Mutating a minibinder against an ascorbate-specific EIIA component

The target is the ascorbate-specific PTS system EIIA component from Anaerolineae, possibly just one domain of it.

Target sequence: MQTLRDLLTEETILLQATAPDWRQAIRLGGNLLVGVGAVTPGYVDAMIRFTEEFGPYIVIAPGLALPHARPEEGVLKLGFSLVTLKTPVEFGIEYNDPVDVLFSMGAPDKEAHVEALRQVATLCANADHFRAIREAEQVGEILSLLDHFETA

Starting binder: SREERRERRRKRREFRKSFRKRWREAWRETRDEVKDSGHDWGAILRVFVKKIEELILALLDFPLDE

Predicted structure:
């Protein structure tokens, strides 16, 4: 499977963005995936709808969300996007709000889905890496981090 | 049939309720497991992701009315 380093590019990274609420934050990341042909616009709608129905299951750690929905909602190929927010948004969850780092993904099947989740968790499990992602202002900082992560 | 549609709706509501409950329990268990490590960020993330992996897969597999 392709890695975060393969899938995160200038076209799928948006840093220090502004969104008025969690729905618009999800749309920022989802629209990057639409732009590179990884998912349909309907998939972006589904990510919001699933979060509303099942609760913010996409918030996987303090400050960190992994927006996604089911493959049949519109995944065309494996894709990742990264959005960081200048001002964090609240999803309304008791213990992991607010969120300012969003890794959105479209995974075509269950194996790809689990692997994608594990890649993000492995990258972000180092607190220095997570802080660097949160604070990055230029895409090159993210890409450099990913290069060092892969060689370490 | 009408009975099949009513049963599907009931099962969806039950799944949603169970899913939300199990998610909260996974977080609570994560805090308990990592409390002696001083709530290290990496440990929190690794333990929690491991616990929610099955819940996410269950959501992907559950038949939802399209």
């Amino acid at each position: 499977m392709q890695t975060l380093r393969d899938l995160l590019t200038e076209e799928t990274i948006l840093l220090q963005a502004t969104a008025p609420d969690w729905r618009q934050a999800i749309r920022l990341g989802g629209n990057l995936l639409v732009g590179v042909g990884a998912v349909t616009p309907g998939y972006v709608d589904a990510m919001i709808r699933f979060t509303e129905e099942f609760g913010p299951y996409i918030v996987i750690a303090p400050g960190l969300a992994l927006p996604h929905a089911r493959p049949e909602e519109g995944v065309l190929k494996l894709g990742f996007s990264l959005v960081t927010l200048k001002t964090p948004v609240e999803f309304g969850i008791e213990y992991n709000d607010p969120v300012d780092v969003l890794f959105s993904m479209g995974a075509p099947d269950k194996e790809a889905h689990v692997e994608a989740l594990r890649q993000v968790a492995t990258l972000c499990a180092n607190a220095d890496h997570f802080r660097a992602i949160r604070e990055a202002e230029q895409v090159g900082e993210i890409l450099s981090l990913l290069d060092h992560f892969e060689t370490a | 049939s009408r009975e099949e549609r009513r049963e599907r709706r009931r099962k969806r509501r039950e799944f949603r309720k169970s899913f939300r409950k199990r998610w909260r329990e996974a977080w609570r268990e994560t805090r308990d497991e990592v409390k002696d490590s001083g709530h290290d960020w990496g440990a929190i993330l690794r333990v929690f992701v491991k616990k929610i992996e099955e819940l996410i897969l269950a959501l992907l597999d559950f038949p939802l009315d399209e």

All structures and binding effects described here are predicted by computation, and none is measured.

How does R16F+F19K+R20K+L57K compare with the starting binder, the first parent sequence? Predicted binding is weaker. In the binder's first helix, Phe16 cannot keep arginine's salt bridge to target Glu53, Lys19 loses the packing against target Tyr57, and Lys20 no longer hydrogen bonds to the backbone of target Glu52. These losses probably outweigh the salt bridge that Lys57, in the second helix, gains with target Glu111. The parent sequence stays.

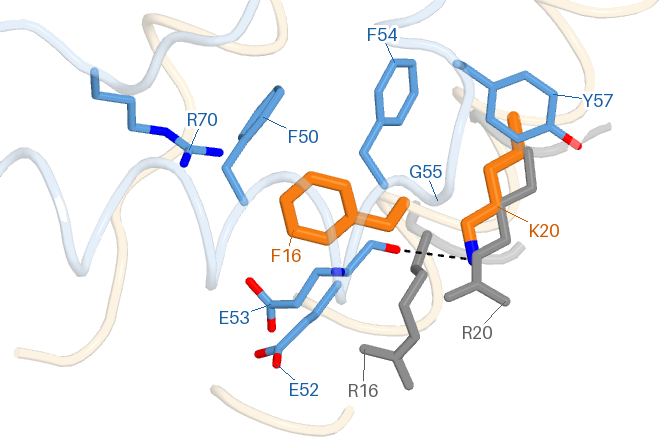
R20K and R16F near target Glu52, Glu53 and Phe54, with old side chains gray, new ones orange and target residues blue. Here and below, any dashes link polar atoms that lie close in one sampled model; the description keeps to bonds found in a majority of the models.

What does I44L+L57K+D61T+L64F do? The combination is computed to be favorable and becomes the parent sequence. In the binder's tail, Phe64 offers a larger, aromatic surface to the target residues leucine touched: Phe50, Phe54 and Arg70. In the second helix, Leu44 grazes target Pro62, Lys57 keeps leucine's contacts, and Thr61 still meets target Lys110, without aspartate's salt bridge. Binder Leu59 and Leu60 gain backbone hydrogen bonds to target Arg70. Better seating of this end may explain the gain, though no mutation is isolated.

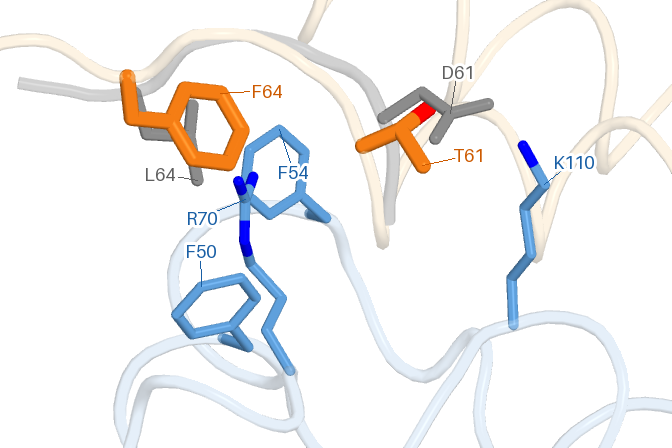
L64F and D61T with target Phe50, Phe54, Arg70 and Lys110.

Where does R12A+R20G+E53Y+I56V lead? Predicted affinity is far lower, and no reliable pose emerges, so only the old contacts can guide an explanation. Binder Arg12 paired with target Glu53, Arg20 hydrogen bonded to that residue's backbone, and the binder's own Glu53 paired with target Arg118. Removing polar anchors from both helices seems likelier to matter than trimming Ile56, which hardly reached the target.

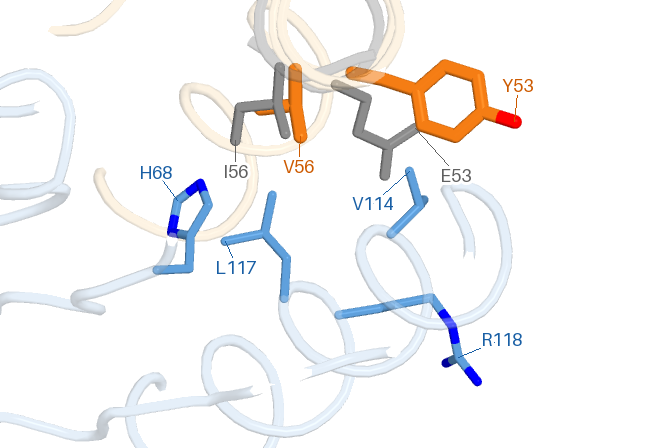
E53Y and I56V with target His68, Val114, Leu117 and Arg118.

What about R12H+I56V+L59I+T61V? This candidate is predicted to bind more weakly. His12, shorter and mostly uncharged, loses target Glu53, and binder Arg16 loses its salt bridge there too. Ile59 retains the packing on target Phe50, Phe54 and Tyr57 but not the backbone hydrogen bond to Arg70. Val56 remains marginal, and Val61 only brushes the target. The lost polar bonds are the likely cost.

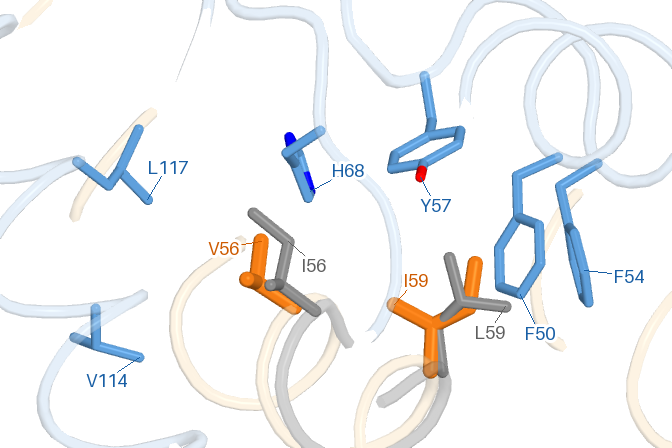
L59I and I56V with target Phe50, Phe54, Tyr57 and Leu117.

How does L45V+I56L+F64L fare? Predicted binding is about the same, and the parent sequence is kept. In the second helix, the smaller Val45 holds target Ala121 and Ala125 but lets go of Ile60, Leu64 and Cys124. Binder Leu56 newly packs against target Tyr57, perhaps compensating. Leucine at binder position 64 touches the same residues as phenylalanine, which suggests that the ring is not essential.

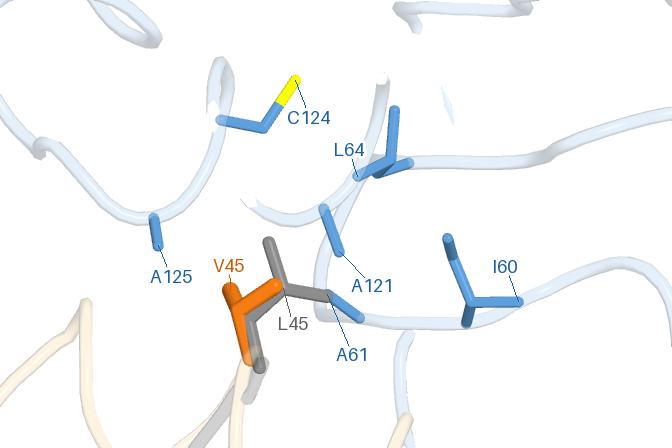
L45V with target Ile60, Leu64, Ala121, Cys124 and Ala125.

What is the effect of F15D+R16Q+F19L+F64Y? It is computed to be unfavorable. Binder Phe15 and Phe19 both lay against target Phe54, whereas the charged Asp15 and smaller Leu19 make no lasting contact. Gln16 trades a salt bridge for a hydrogen bond to the target backbone. Tyr64 leaves target Phe50 and Phe54 and hydrogen bonds to Glu72. Uncovering this aromatic patch plausibly costs more than the new bonds return.

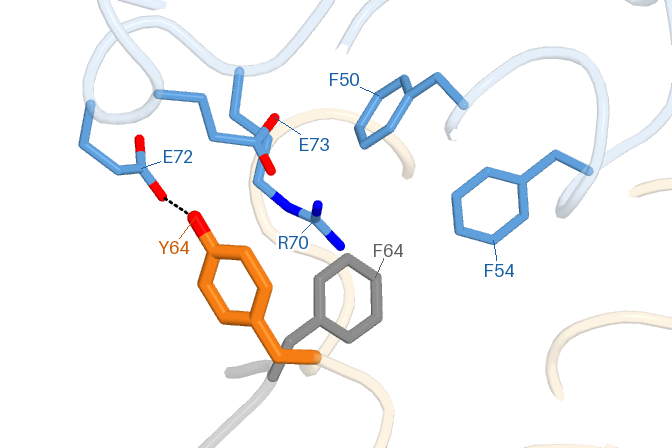
F64Y with target Phe50, Phe54, Arg70, Glu72 and Glu73.

What follows from V49A+I52L+E53F, all in the second helix? Predicted affinity is lower. Ala49 is too short to maintain valine's packing on target Leu117 and Ala121, while Leu52 only skims target Ile60, as isoleucine did. Phe53 reaches target Leu117 but gives up Val114 and the salt bridge to Arg118. A hydrophobic ring appears a poor exchange for that charge pair, although Ala49 may share the blame.

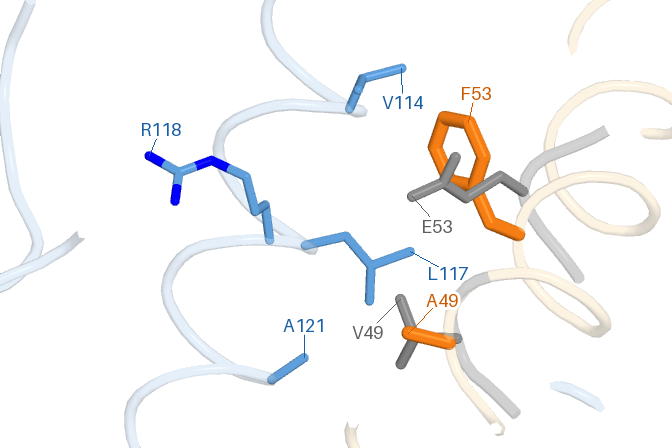
E53F and V49A with target Val114, Leu117, Arg118 and Ala121.

How does the binder respond to R12N+R16H+F19I+E53W? It is predicted to bind far more weakly, with no trustworthy pose. The mutations remove both arginines that paired with target Glu53, the ring that lay on target Phe54 and Tyr57, and the glutamate facing target Arg118. Losing charge pairing on both helices is a reasonable, if unconfirmed, explanation.

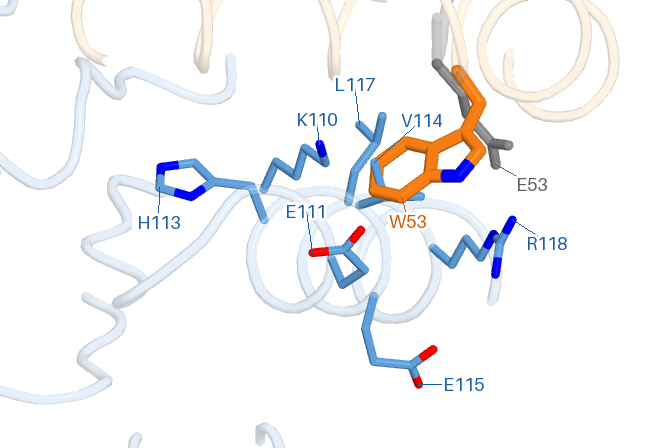
E53W, overlaid on the parent sequence's pose, with target Val114, Leu117 and Arg118.

What comes of W23N+H39Y+R46L? Predicted binding is stronger, and this candidate becomes the parent sequence. In the first helix, Asn23 exchanges tryptophan's packing on target Tyr57 for a hydrogen bond to Tyr95. Tyr39, in the connecting loop, stays off the target, like histidine before it. Arg46 only grazed target Ala125, but Leu46 packs on both Ala121 and Ala125, and binder Leu45 adds target Ala61. Leucine suits these small nonpolar side chains, though its share of the gain is unknown.

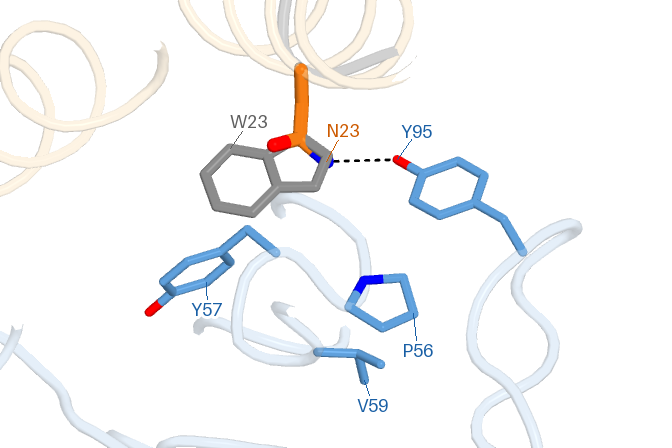
W23N with target Pro56, Tyr57, Val59 and Tyr95.

What happens with R20H+G42M+L45M+K57W? The set is computed to be strongly unfavorable, and its placement is uncertain. Histidine lacks the reach with which binder Arg20 bonded to the backbone of target Glu52 and Glu53. Met42 adds bulk beside target Ala125, Met45 reshapes a well-nestled leucine, and Trp57 puts a large ring by target Val114. Crowding may contribute, but no new contacts are available to show it.

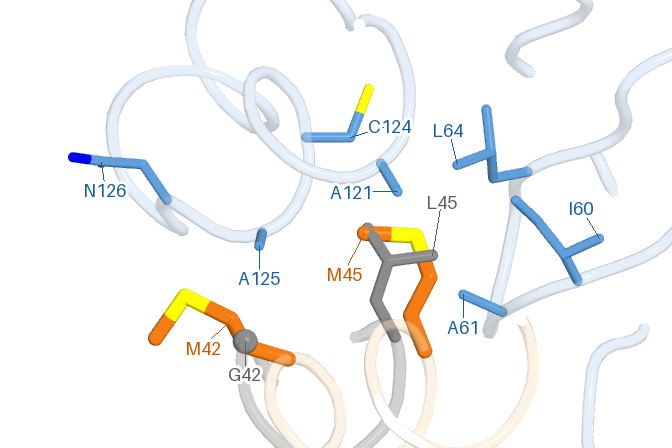
L45M and G42M with target Ile60, Leu64, Ala121, Cys124 and Ala125.

And K17D+R22K+E54D? Predicted affinity is essentially unchanged, so the parent sequence stays. None of these helical binder positions touches the target steadily before or after, which probably explains why even a charge reversal is tolerated. Binder Arg16 loses its salt bridge to target Glu53 without an evident penalty, so that bond alone may not be decisive.

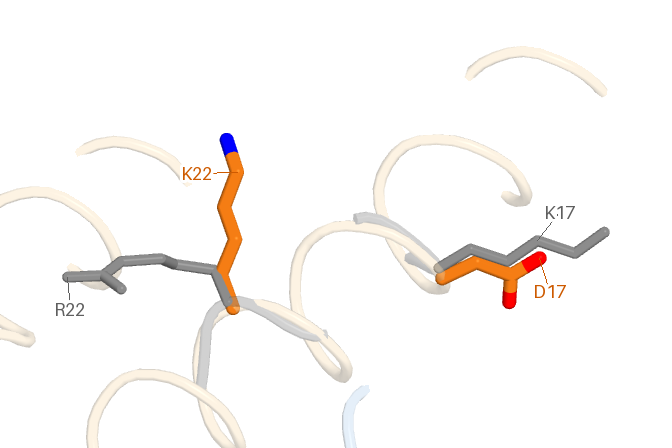
K17D and R22K, with no target residue close enough to be drawn.

What should we expect from R16E+L45K+F48Y+L60M? Predicted binding is much weaker, and the complex cannot be modelled with confidence. Glu16 would face a like charge in target Glu53, and Lys45 would bring a charge among nonpolar target residues such as Ile60, Leu64 and Ala121. Either could be costly. Tyr48 adds a hydroxyl near target Ile60, and Met60 replaces a leucine that packed on target Arg70, Lys110 and His113.

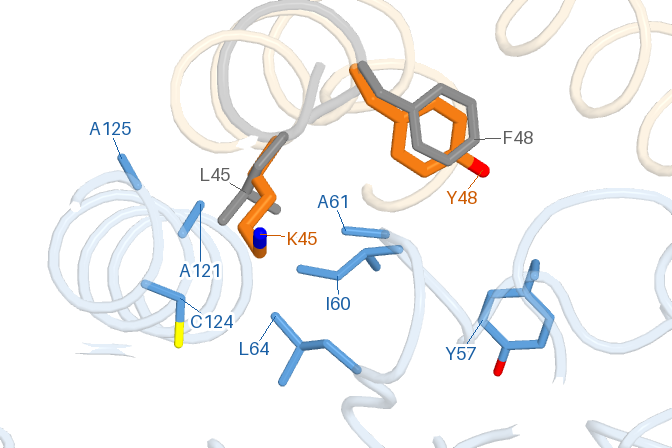
L45K and F48Y with target Ile60, Ala61, Leu64 and Ala121.

How does K21R+R22K+D32E+W41P turn out? The candidate is predicted to bind more tightly and becomes the parent sequence. The first three mutations conserve charge at first-helix positions away from the target. Pro41 gives up tryptophan's packing on target Ala61, Pro62, Ala125, Ala127 and Phe130, along with its hydrogen bond to the Cys124 backbone. Meanwhile binder Trp27 moves from target Tyr95 to Ile60, Arg31 meets Tyr95, and Leu44 settles against Pro62. The contacts do not readily explain the gain, though proline may suit the start of the second helix.

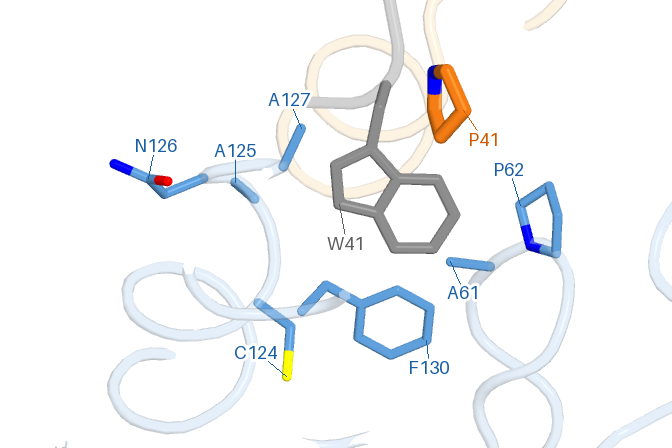
W41P with target Ala61, Pro62, Cys124, Ala125 and Phe130.

What does G42M+V49L+T61Y+F64E bring? Predicted affinity is much lower. In the tail, Glu64 makes a backbone hydrogen bond to target Arg70 but abandons Phe50 and Phe54, a nonpolar surface ill suited to a carboxylate. Met42 packs on target Ala125 and Asn126, Leu49 loses target Leu117, and Tyr61 stays against target Lys110. Binder Leu46 also loses target Ala121, hinting that the added bulk displaces the second helix.

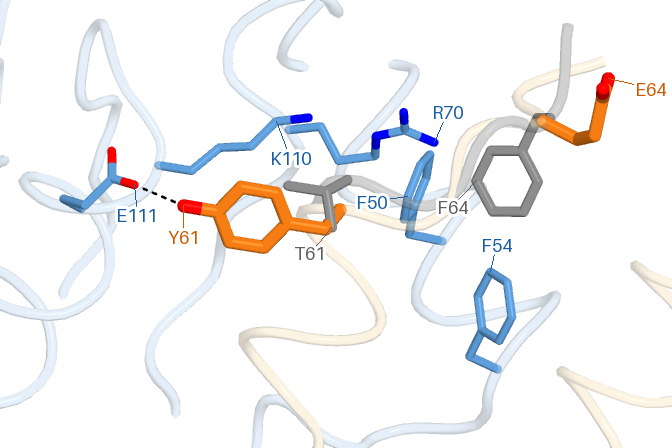
F64E and T61Y with target Phe50, Phe54, Arg70 and Lys110.

How does F19Y+L44K+E53K+L60Q compare? It is computed to be highly unfavorable and yields no dependable pose. Binder Lys53 would put a positive charge opposite target Arg118, turning attraction into likely repulsion. The other mutations add polarity where the parent sequence relies on packing: position 19 on target Phe54 and Tyr57, position 44 on Pro62, and position 60 on Arg70, Lys110 and His113.

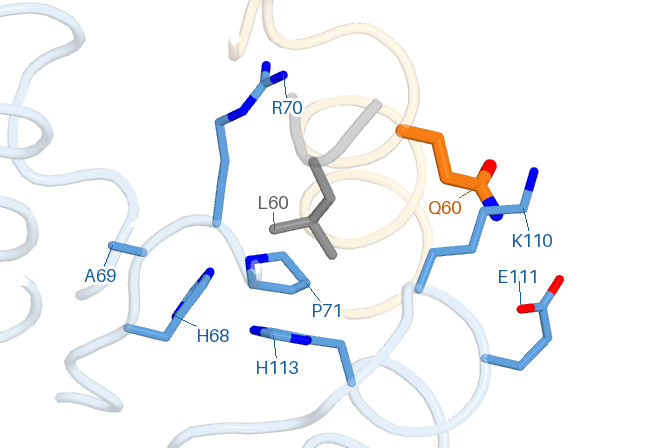
L60Q, overlaid on the parent sequence's pose, with target Arg70, Lys110 and His113.

What results from R31M+L44H+I56Y+K57I? The binder is predicted to bind more weakly. Tyr56 extends isoleucine's contact with target Tyr57, hydrogen bonding to its backbone and also packing on His68 and Leu117. However, Met31 loses target Tyr95, His44 loses Pro62, Ile57 loses Lys110, and binder Trp27 leaves Ile60. These scattered losses seem to outweigh the local gain, so tyrosine's own value remains open.

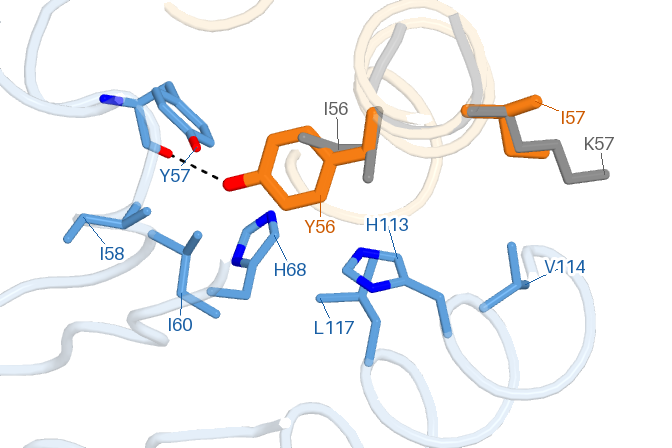
I56Y and K57I with target Tyr57, His68, Val114 and Leu117.

Where does F15V+R20M+E53R+L60Q leave the binder? Predicted binding is far weaker, with no credible pose to inspect. Val15 removes a ring from target Phe54, and Met20 lacks arginine's side-chain donors for the target backbone. Binder Arg53 would confront target Arg118, and Gln60 replaces the leucine beside target His113. A positive charge at 53 again accompanies glutamine at 60, so their effects cannot be separated.

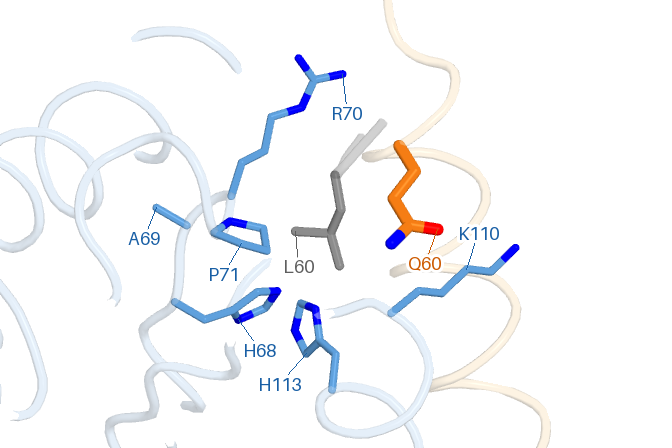
L60Q with target His68, Arg70, Lys110 and His113.

What is the outcome of R16W+F19L+N23Q+K57N? Predicted affinity is far lower. Trp16 packs on target Glu53 and Phe54 but cannot form a salt bridge, and Leu19 loses target Tyr57. Gln23 keeps asparagine's contact with that tyrosine, while the short Asn57 scarcely reaches target Lys110 and Val114. Binder Phe15 also loses target Phe54, and Arg20 loses its bond to the Glu52 backbone, suggesting that the first helix has loosened. The parent sequence stands.

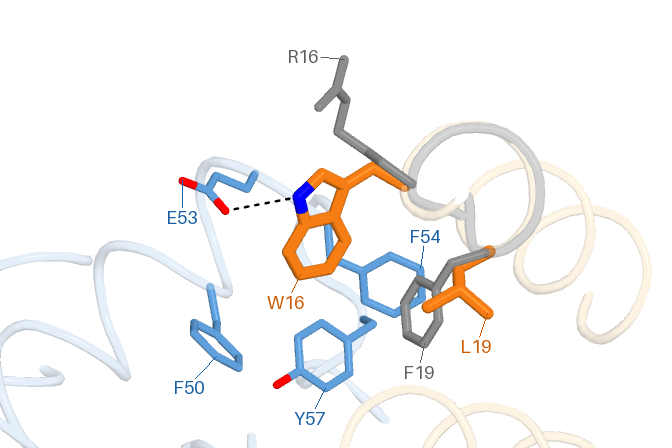
R16W and F19L with target Phe50, Glu53, Phe54 and Tyr57.

The best design combines I44L+L57K+D61T+L64F, W23N+H39Y+R46L and K21R+R22K+D32E+W41P. It is predicted to bind far more tightly than the starting binder, with a confidently modelled interface.

Final binder: SREERRERRRKRREFRKSFRRKNREAWRETREEVKDSGYDPGALLLVFVKKIEELIKALLTFPFDE

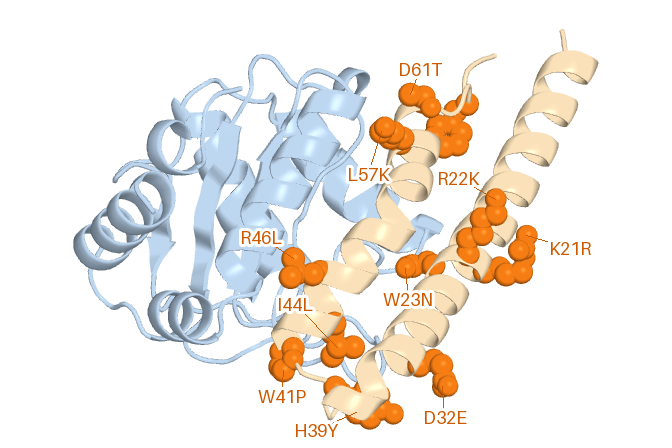
The whole final complex, with the target pale blue, the binder pale orange and side chains that differ from the start as orange spheres.

Because the mutations came in groups, the lessons for single positions are inferences. The predictions favor covering the target's aromatic patch of Phe50, Phe54 and Tyr57 with binder Phe15, Phe19, Leu59 and a phenylalanine or leucine at 64. Beside it, they favor arginines at 12, 16 and 20 to engage the side chain of target Glu53 and the nearby backbone. Along the second helix, they favor nonpolar residues at 44, 45, 46, 48 and 49 against the target surface formed by Ile60, Pro62, Leu117, Ala121 and Ala125. Further along, they favor binder Glu53 opposite target Arg118, lysine at 57 against Lys110 and Val114, and Leu60 against Arg70 and His113, with the adjacent binder backbone hydrogen bonding to Arg70. The starting tryptophans at 23 and 41 appear dispensable.

The predictions argue against charges on the nonpolar patches, like charges facing target Glu53 or Arg118, and added bulk at binder position 42. Every candidate that replaces binder Arg16, Phe19, Arg20, Glu53 or Leu60 has lower predicted affinity, so these are the residues to preserve first.